# Side-chain replacements in a minibinder against a Clostridium EF-hand protein

The starting design was a 71-residue minibinder that rested its second and third helices against an EF-hand domain-containing protein from Clostridium. All structures and binding outcomes here were computed from models of the complex, not measured.

Target sequence, possibly one domain of the protein: MVAFKKMWDDVSIILSNDEFKDIQIIEKYKSGFVVMDENKTHFVTKDDFVDFWCNMLCFNKVEKDQILNNEKSGLKYVYEIIKTLPYINENEGILKLTE

Starting design: GPEERRAFNAALPELKALVKKLKKGLDLRTQKSRNIQKIIDFFEEYFKGGDLTLIMVRIFIRSLTKLANAN

Backbone model:
Amino acid sequence: MVAFKKMWDDVSIILSNDEFKDIQIIEKYKSGFVVMDENKTHFVTKDDFVDFWCNMLCFNKVEKDQILNNEKSGLKYVYEIIKTLPYINENEGILKLTE
Amino acid sequence: GPEERRAFNAALPELKALVKKLKKGLDLRTQKSRNIQKIIDFFEEYFKGGDLTLIMVRIFIRSLTKLANAN
């Protein structure tokens, strides 16, 4: 099982790489980052990643449709970032840990 | 700030009591109990490391309550 600290460290490396193509990140902070989407800004936090990871641990999966219906818009950006990790598989809008 | 510290000091005992209650009922042969244990382990790692925030405490309470109420 992948610990949250490892996932967060891997995400931090991905975000430090200017090649993240699916999300326009306009500012980076220790505790989060700002996404520009359709001329609106969204602040995505480490706590949003904790929330996401708790859902992964609770249900062994995270469904994109459940996130899109959530009032907190930051989780959809967390989904798009986490799906790029080598130990995450996406199938038909569902993320799972490999093995 | 002082308001966040007061809220943290109120919420943390609630989480600890919930964890204690859930641990008494765990049957690790079931997936539900294994998932509850994973969330407990996550909480305890951050609590032990001193990195726990008010928002994290609230997330852990919500997640454990949701799992505990699932049939």

From helix 2, binder I39, F42 and Y46 covered a hydrophobic patch formed by target F4, V50, W53, C54, L57 and C58. Helix 3 ran from target D47 to F59, with binder R62 forming a salt bridge to target D51. Each mutant was compared with the parent sequence, meaning the best design at that point.

## N9K

N9K, placed in the parent sequence, left predicted binding about where it was. Neither side chain at this helix 1 position made steady contact with the target. Binder T53 gained a hydrogen bond to target D47, but the replacement was not kept.

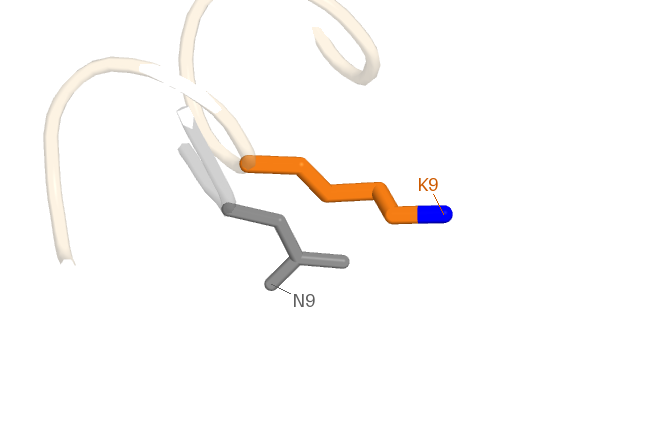
N9K is shown with the old side chain gray and the new one orange; target residues, blue in close-ups, are too distant to appear. Throughout, dashed lines are the polar contacts of just the one model drawn; the discussion ignores those that don't recur across predictions.

## K66M

The K66M mutant showed improved predicted binding and became the parent sequence. In helix 3, lysine had leaned on target F59, whereas methionine reached both C58 and F59. An uncharged side chain probably suited this nonpolar patch better.

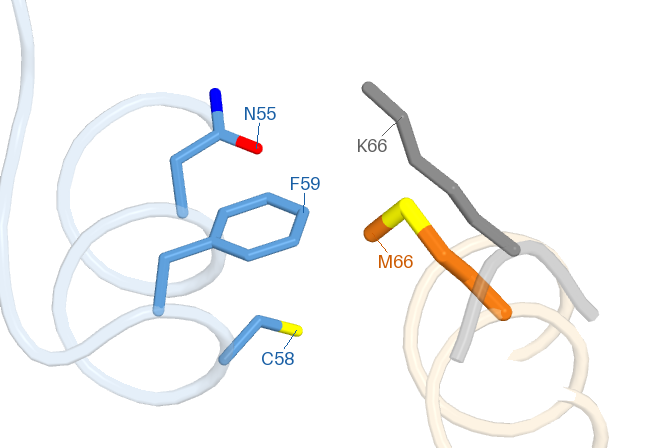
K66M is shown beside target N55, C58 and F59.

## T53K

With T53K, affinity was expected to decrease, and threonine was retained. This loop residue had only grazed target D47, while lysine formed a salt bridge with it. The contacts did not explain the decline, although exposed ion pairs often gain little over solvation by water.

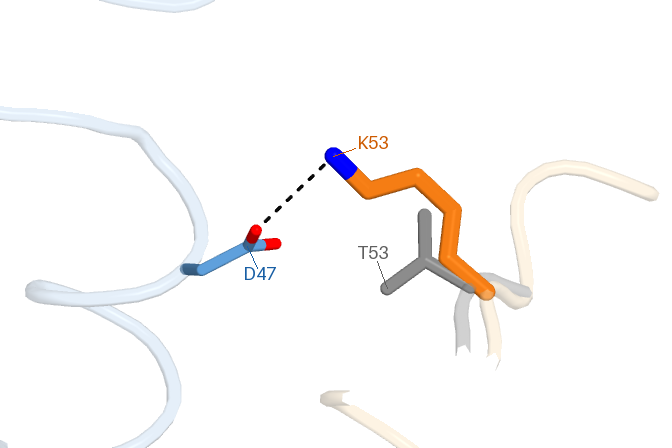
T53K is shown beside target D47.

## F60D

The F60D mutant fell far below the parent sequence in modelled binding and was dropped. Phenylalanine in helix 3 had rested against target C54, and the mutant could not be placed reliably on the target. Burying a carboxylate in this hydrophobic area was probably costly.

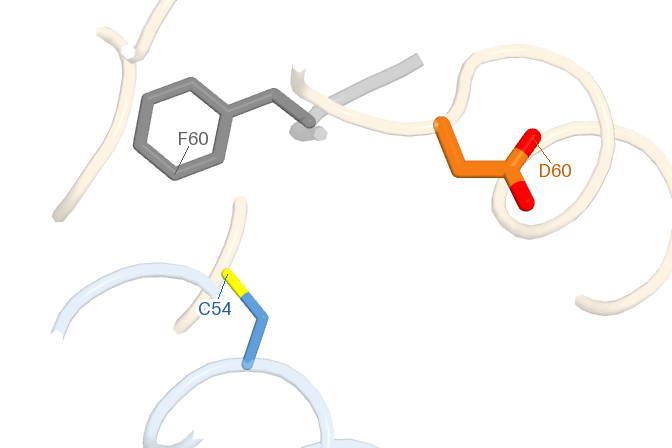
F60D is laid onto the earlier design's pose, beside target C54.

## I39V+L67V

Introducing I39V+L67V shifted predicted binding favorably, and both were carried forward. In helix 2, V39 kept isoleucine's contacts with target L57 and C58 but no longer reached C54. In helix 3, V67 met target C58 as leucine had. Binder N35 and S63 settled against target C58 and C54, respectively, while binder M66 left C58. The smaller side chains may have let the helices seat differently, but neither replacement was tested alone.

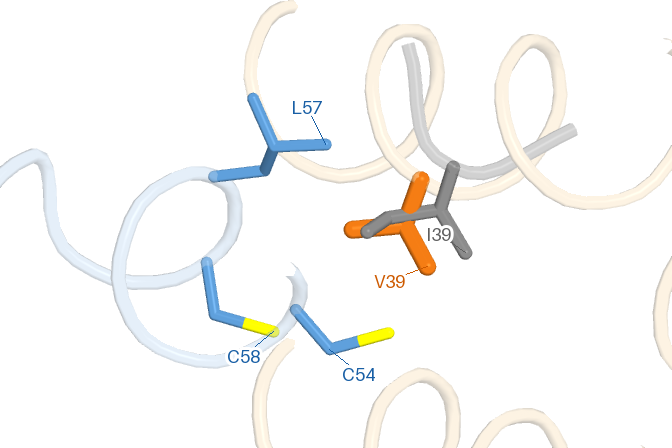
I39V is shown with target C54, L57 and C58.

## S33G

The S33G mutant showed essentially unchanged predicted binding and was not kept. Neither residue at this helix 2 position engaged the target steadily, and glycine's tendency to loosen helices carried no evident cost.

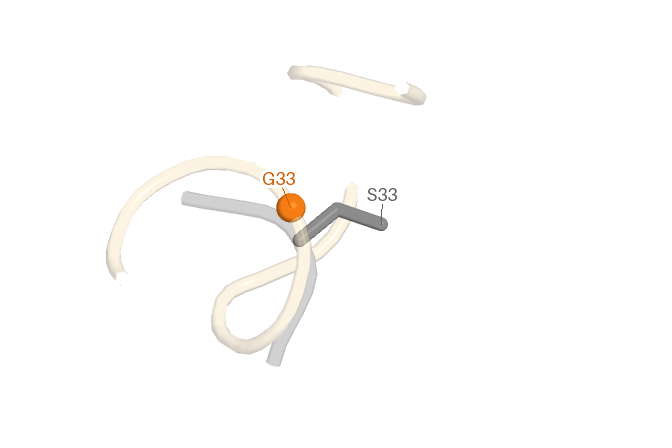
S33G is shown with no target residue near enough to draw.

## Y46R

With Y46R, affinity was expected to drop sharply, so tyrosine stayed. From helix 2, it had touched target F4, K46 and V50 and hydrogen-bonded to K46. The mutant gave no dependable model of the complex. Arginine probably fitted poorly because it brought positive charge to a nonpolar patch beside a target lysine.

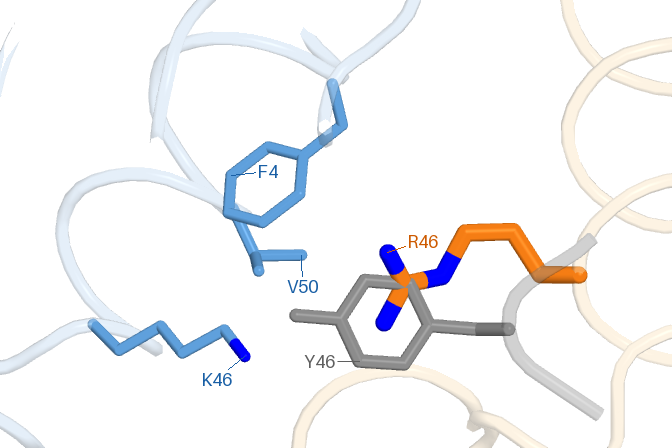
Y46R is shown with target F4, K46 and V50.

## F42W

The F42W mutant underperformed the parent sequence in modelled binding and was set aside. At this helix 2 position, both rings contacted target F4, V50, W53, C54 and L57. However, binder K38 and V39 lost target L57, V39 picked up C54, and binder Y46 lost its hydrogen bond to target K46. The larger ring may have displaced its neighbors.

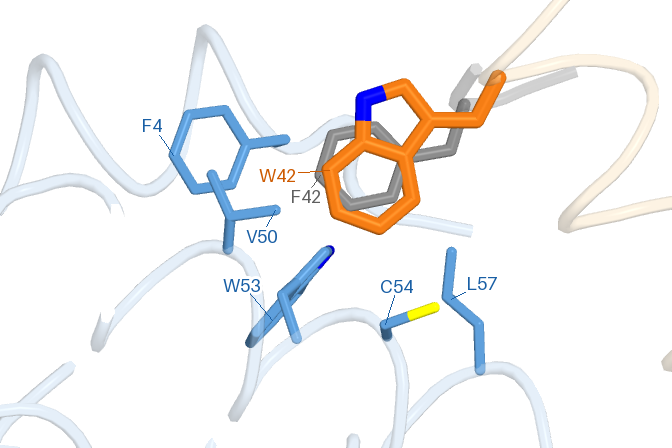
F42W is shown among target F4, V50, W53, C54 and L57.

## M56Q+F60K

M56Q+F60K shifted predicted binding unfavorably by a wide margin, and neither was kept. In helix 3, methionine had contacted target D47 and V50, and phenylalanine had contacted C54. The mutant's placement on the target was uncertain. As with F60D, charge at binder position 60 was a plausible cause, though a contribution from M56Q could not be excluded.

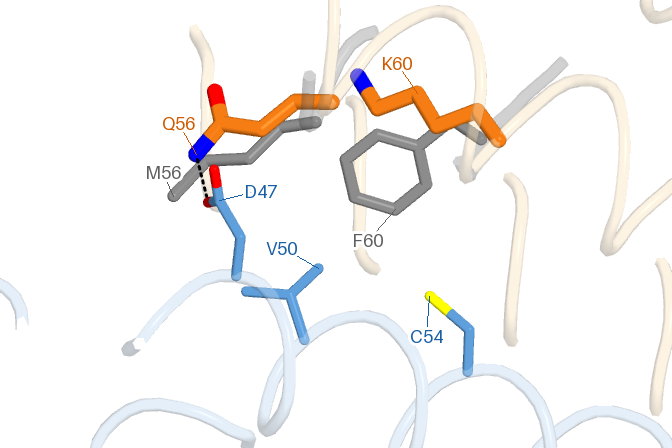
M56Q+F60K is shown with target D47, V50 and C54.

## M56F

The M56F mutant showed reduced predicted binding and was discarded. Phenylalanine lay against target D47 and V50, as methionine had. Binder N35 and K38 gained hydrogen bonds to target N60, while binder Y46 lost its bond to target K46. A rigid ring may have been too bulky here.

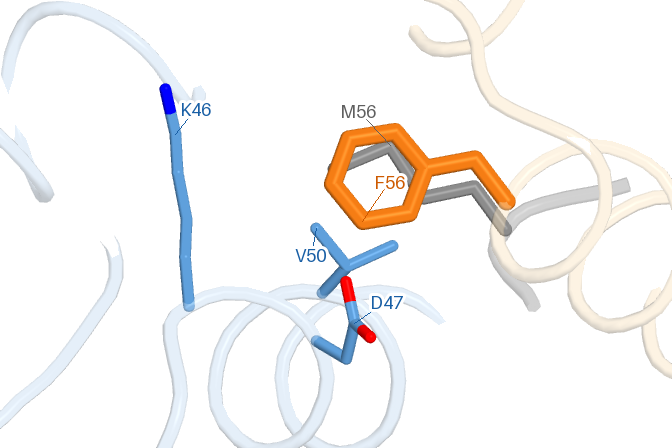
M56F is shown beside target K46, D47 and V50.

## K38L

With K38L, affinity was expected to stay about level, and lysine remained. Both helix 2 side chains touched target M1 and L57, suggesting that lysine's hydrocarbon stem mattered more here than its charge.

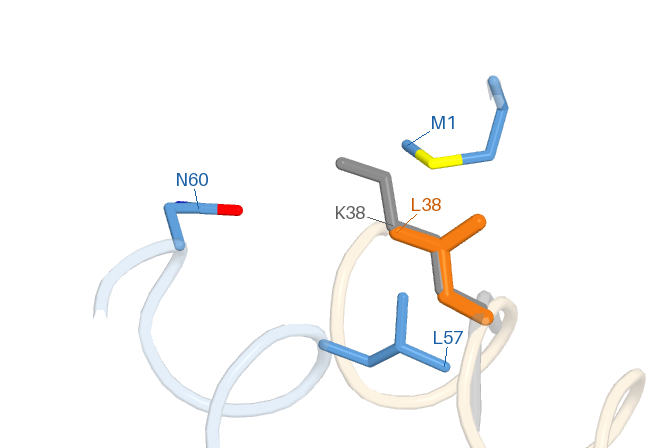
K38L is shown with target M1, L57 and N60.

## M56S

The M56S mutant outperformed the parent sequence in modelled binding and took its place. Serine only brushed target D47 and V50, where methionine had made full contact. Binder F60 now reached target V50, and binder D51 formed a salt bridge with target K46, which lost its hydrogen bond to binder Y46. Removing bulk probably let neighboring residues approach the target, consistent with the opposite result for M56F.

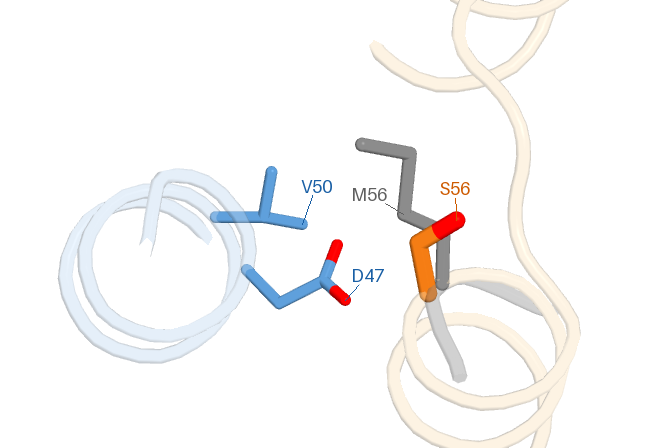
M56S is shown beside target D47 and V50.

## Y46L+M66Q

Y46L+M66Q left predicted binding roughly where it was, and the pair was not adopted. Leucine kept tyrosine's contacts with target F4 and V50 but lost K46, while glutamine scarcely reached methionine's partner, target F59. New hydrogen bonds joined binder E45 to the backbone of target K5 and binder S56 to target D47. These may have offset the lost packing, but the two replacements' effects could not be separated.

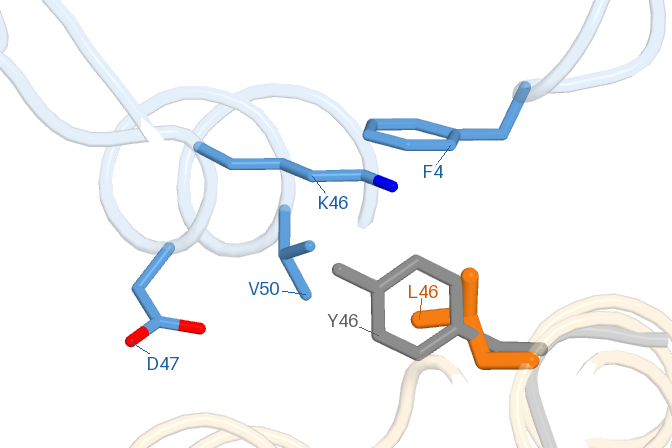
Y46L is shown with target F4, K46, D47 and V50.

## N35I

The N35I mutant showed little change in predicted binding and was not kept. In helix 2, isoleucine still touched target C58 but lacked asparagine's hydrogen bond to its backbone. Binder K38 and V39 lost target L57, while binder T53 and M66 gained contacts with target D47 and C58, respectively, perhaps balancing the losses.

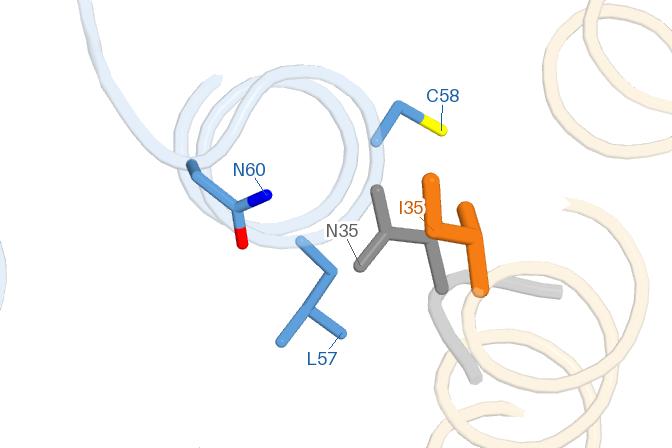
N35I is shown beside target L57, C58 and N60.

## Q31T

With Q31T, affinity was expected to hold about steady, so glutamine stayed. Both residues at this helix 2 position merely skimmed target N60. A new hydrogen bond from binder N35 to that residue brought no evident benefit.

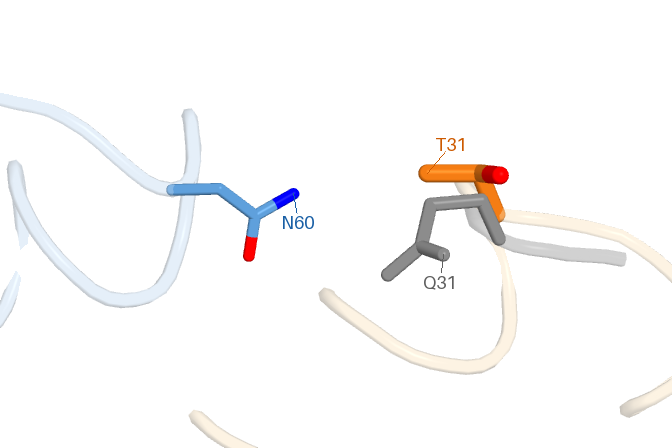
Q31T is shown beside target N60.

## N35M+Y46L

The N35M+Y46L mutant trailed the parent sequence in modelled binding and was dropped. Methionine touched target C58 without asparagine's hydrogen bond to the backbone, and leucine again held target F4 and V50 but not K46. The hydrogen bonds from binder E45 and S56 reappeared, yet binder V39 lost target L57 and binder I59 lost target V50. Since N35I and Y46L+M66Q had been tolerated, the cost may have come from methionine itself or from altering both helix 2 sites together.

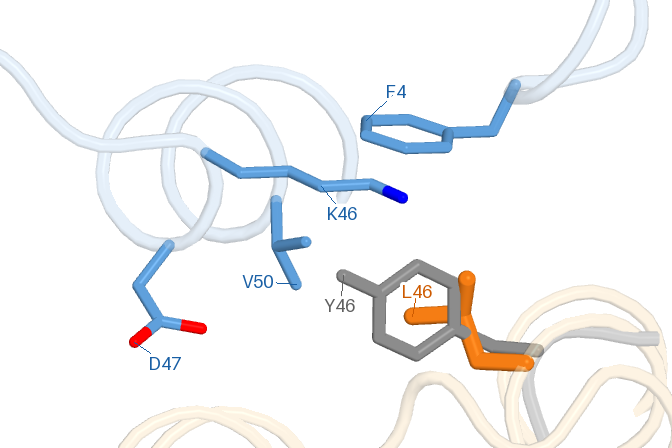
Y46L is shown near target F4, K46, D47 and V50.

## D51W

D51W, placed in the binder's loop, left predicted binding about the same and was not adopted. It exchanged a salt bridge with target K46 for packing against target K5, apparently an even trade.

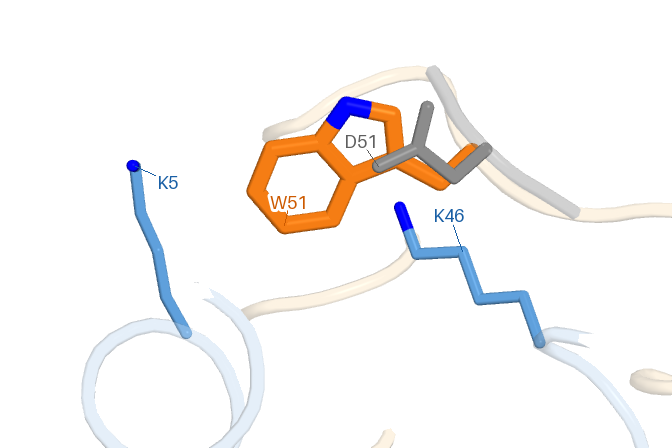
Binder D51W is shown with target K5 and K46.

## I39V+M56S+K66M+L67V

The best design carried I39V+M56S+K66M+L67V. Its predicted binding was far better than that of the starting design, and its interface was modelled with confidence.

Final design: GPEERRAFNAALPELKALVKKLKKGLDLRTQKSRNIQKVIDFFEEYFKGGDLTLISVRIFIRSLTMVANAN

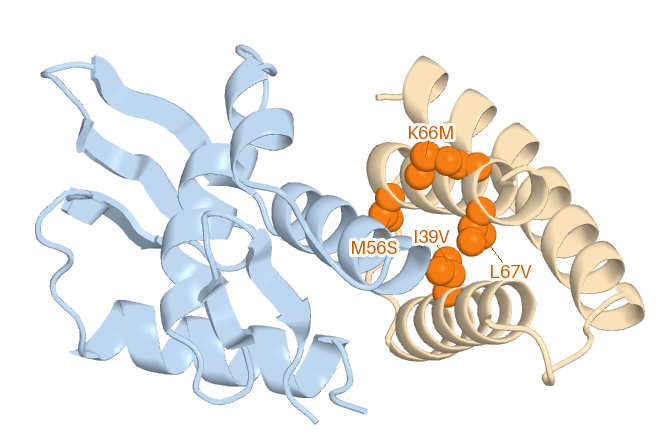
The whole final complex is shown with the target pale blue, the binder pale orange and the side chains that differ from the start as orange spheres.

The predictions favored a hydrophobic binder face over target F4, V50, C54, L57 and C58, centered on binder F42, I59 and F60. Phenylalanine was preferred to tryptophan at binder position 42, and tyrosine suited 46, where leucine was tolerated in only one of two pairings. Around this center, the models favored small serine at 56, valines together at 39 and 67, and methionine over lysine at 66. Salt bridges from binder R62 to target D51 and from binder D51 to target K46 flanked the face, although the former was never tested and the latter was replaceable.

The replacements tried singly at binder positions 9, 31, 33, 35 and 38 made little difference. The predictions argued against larger rings at 42 and 56, against lysine at 53, and most strongly against arginine at 46 or a charged side chain at 60.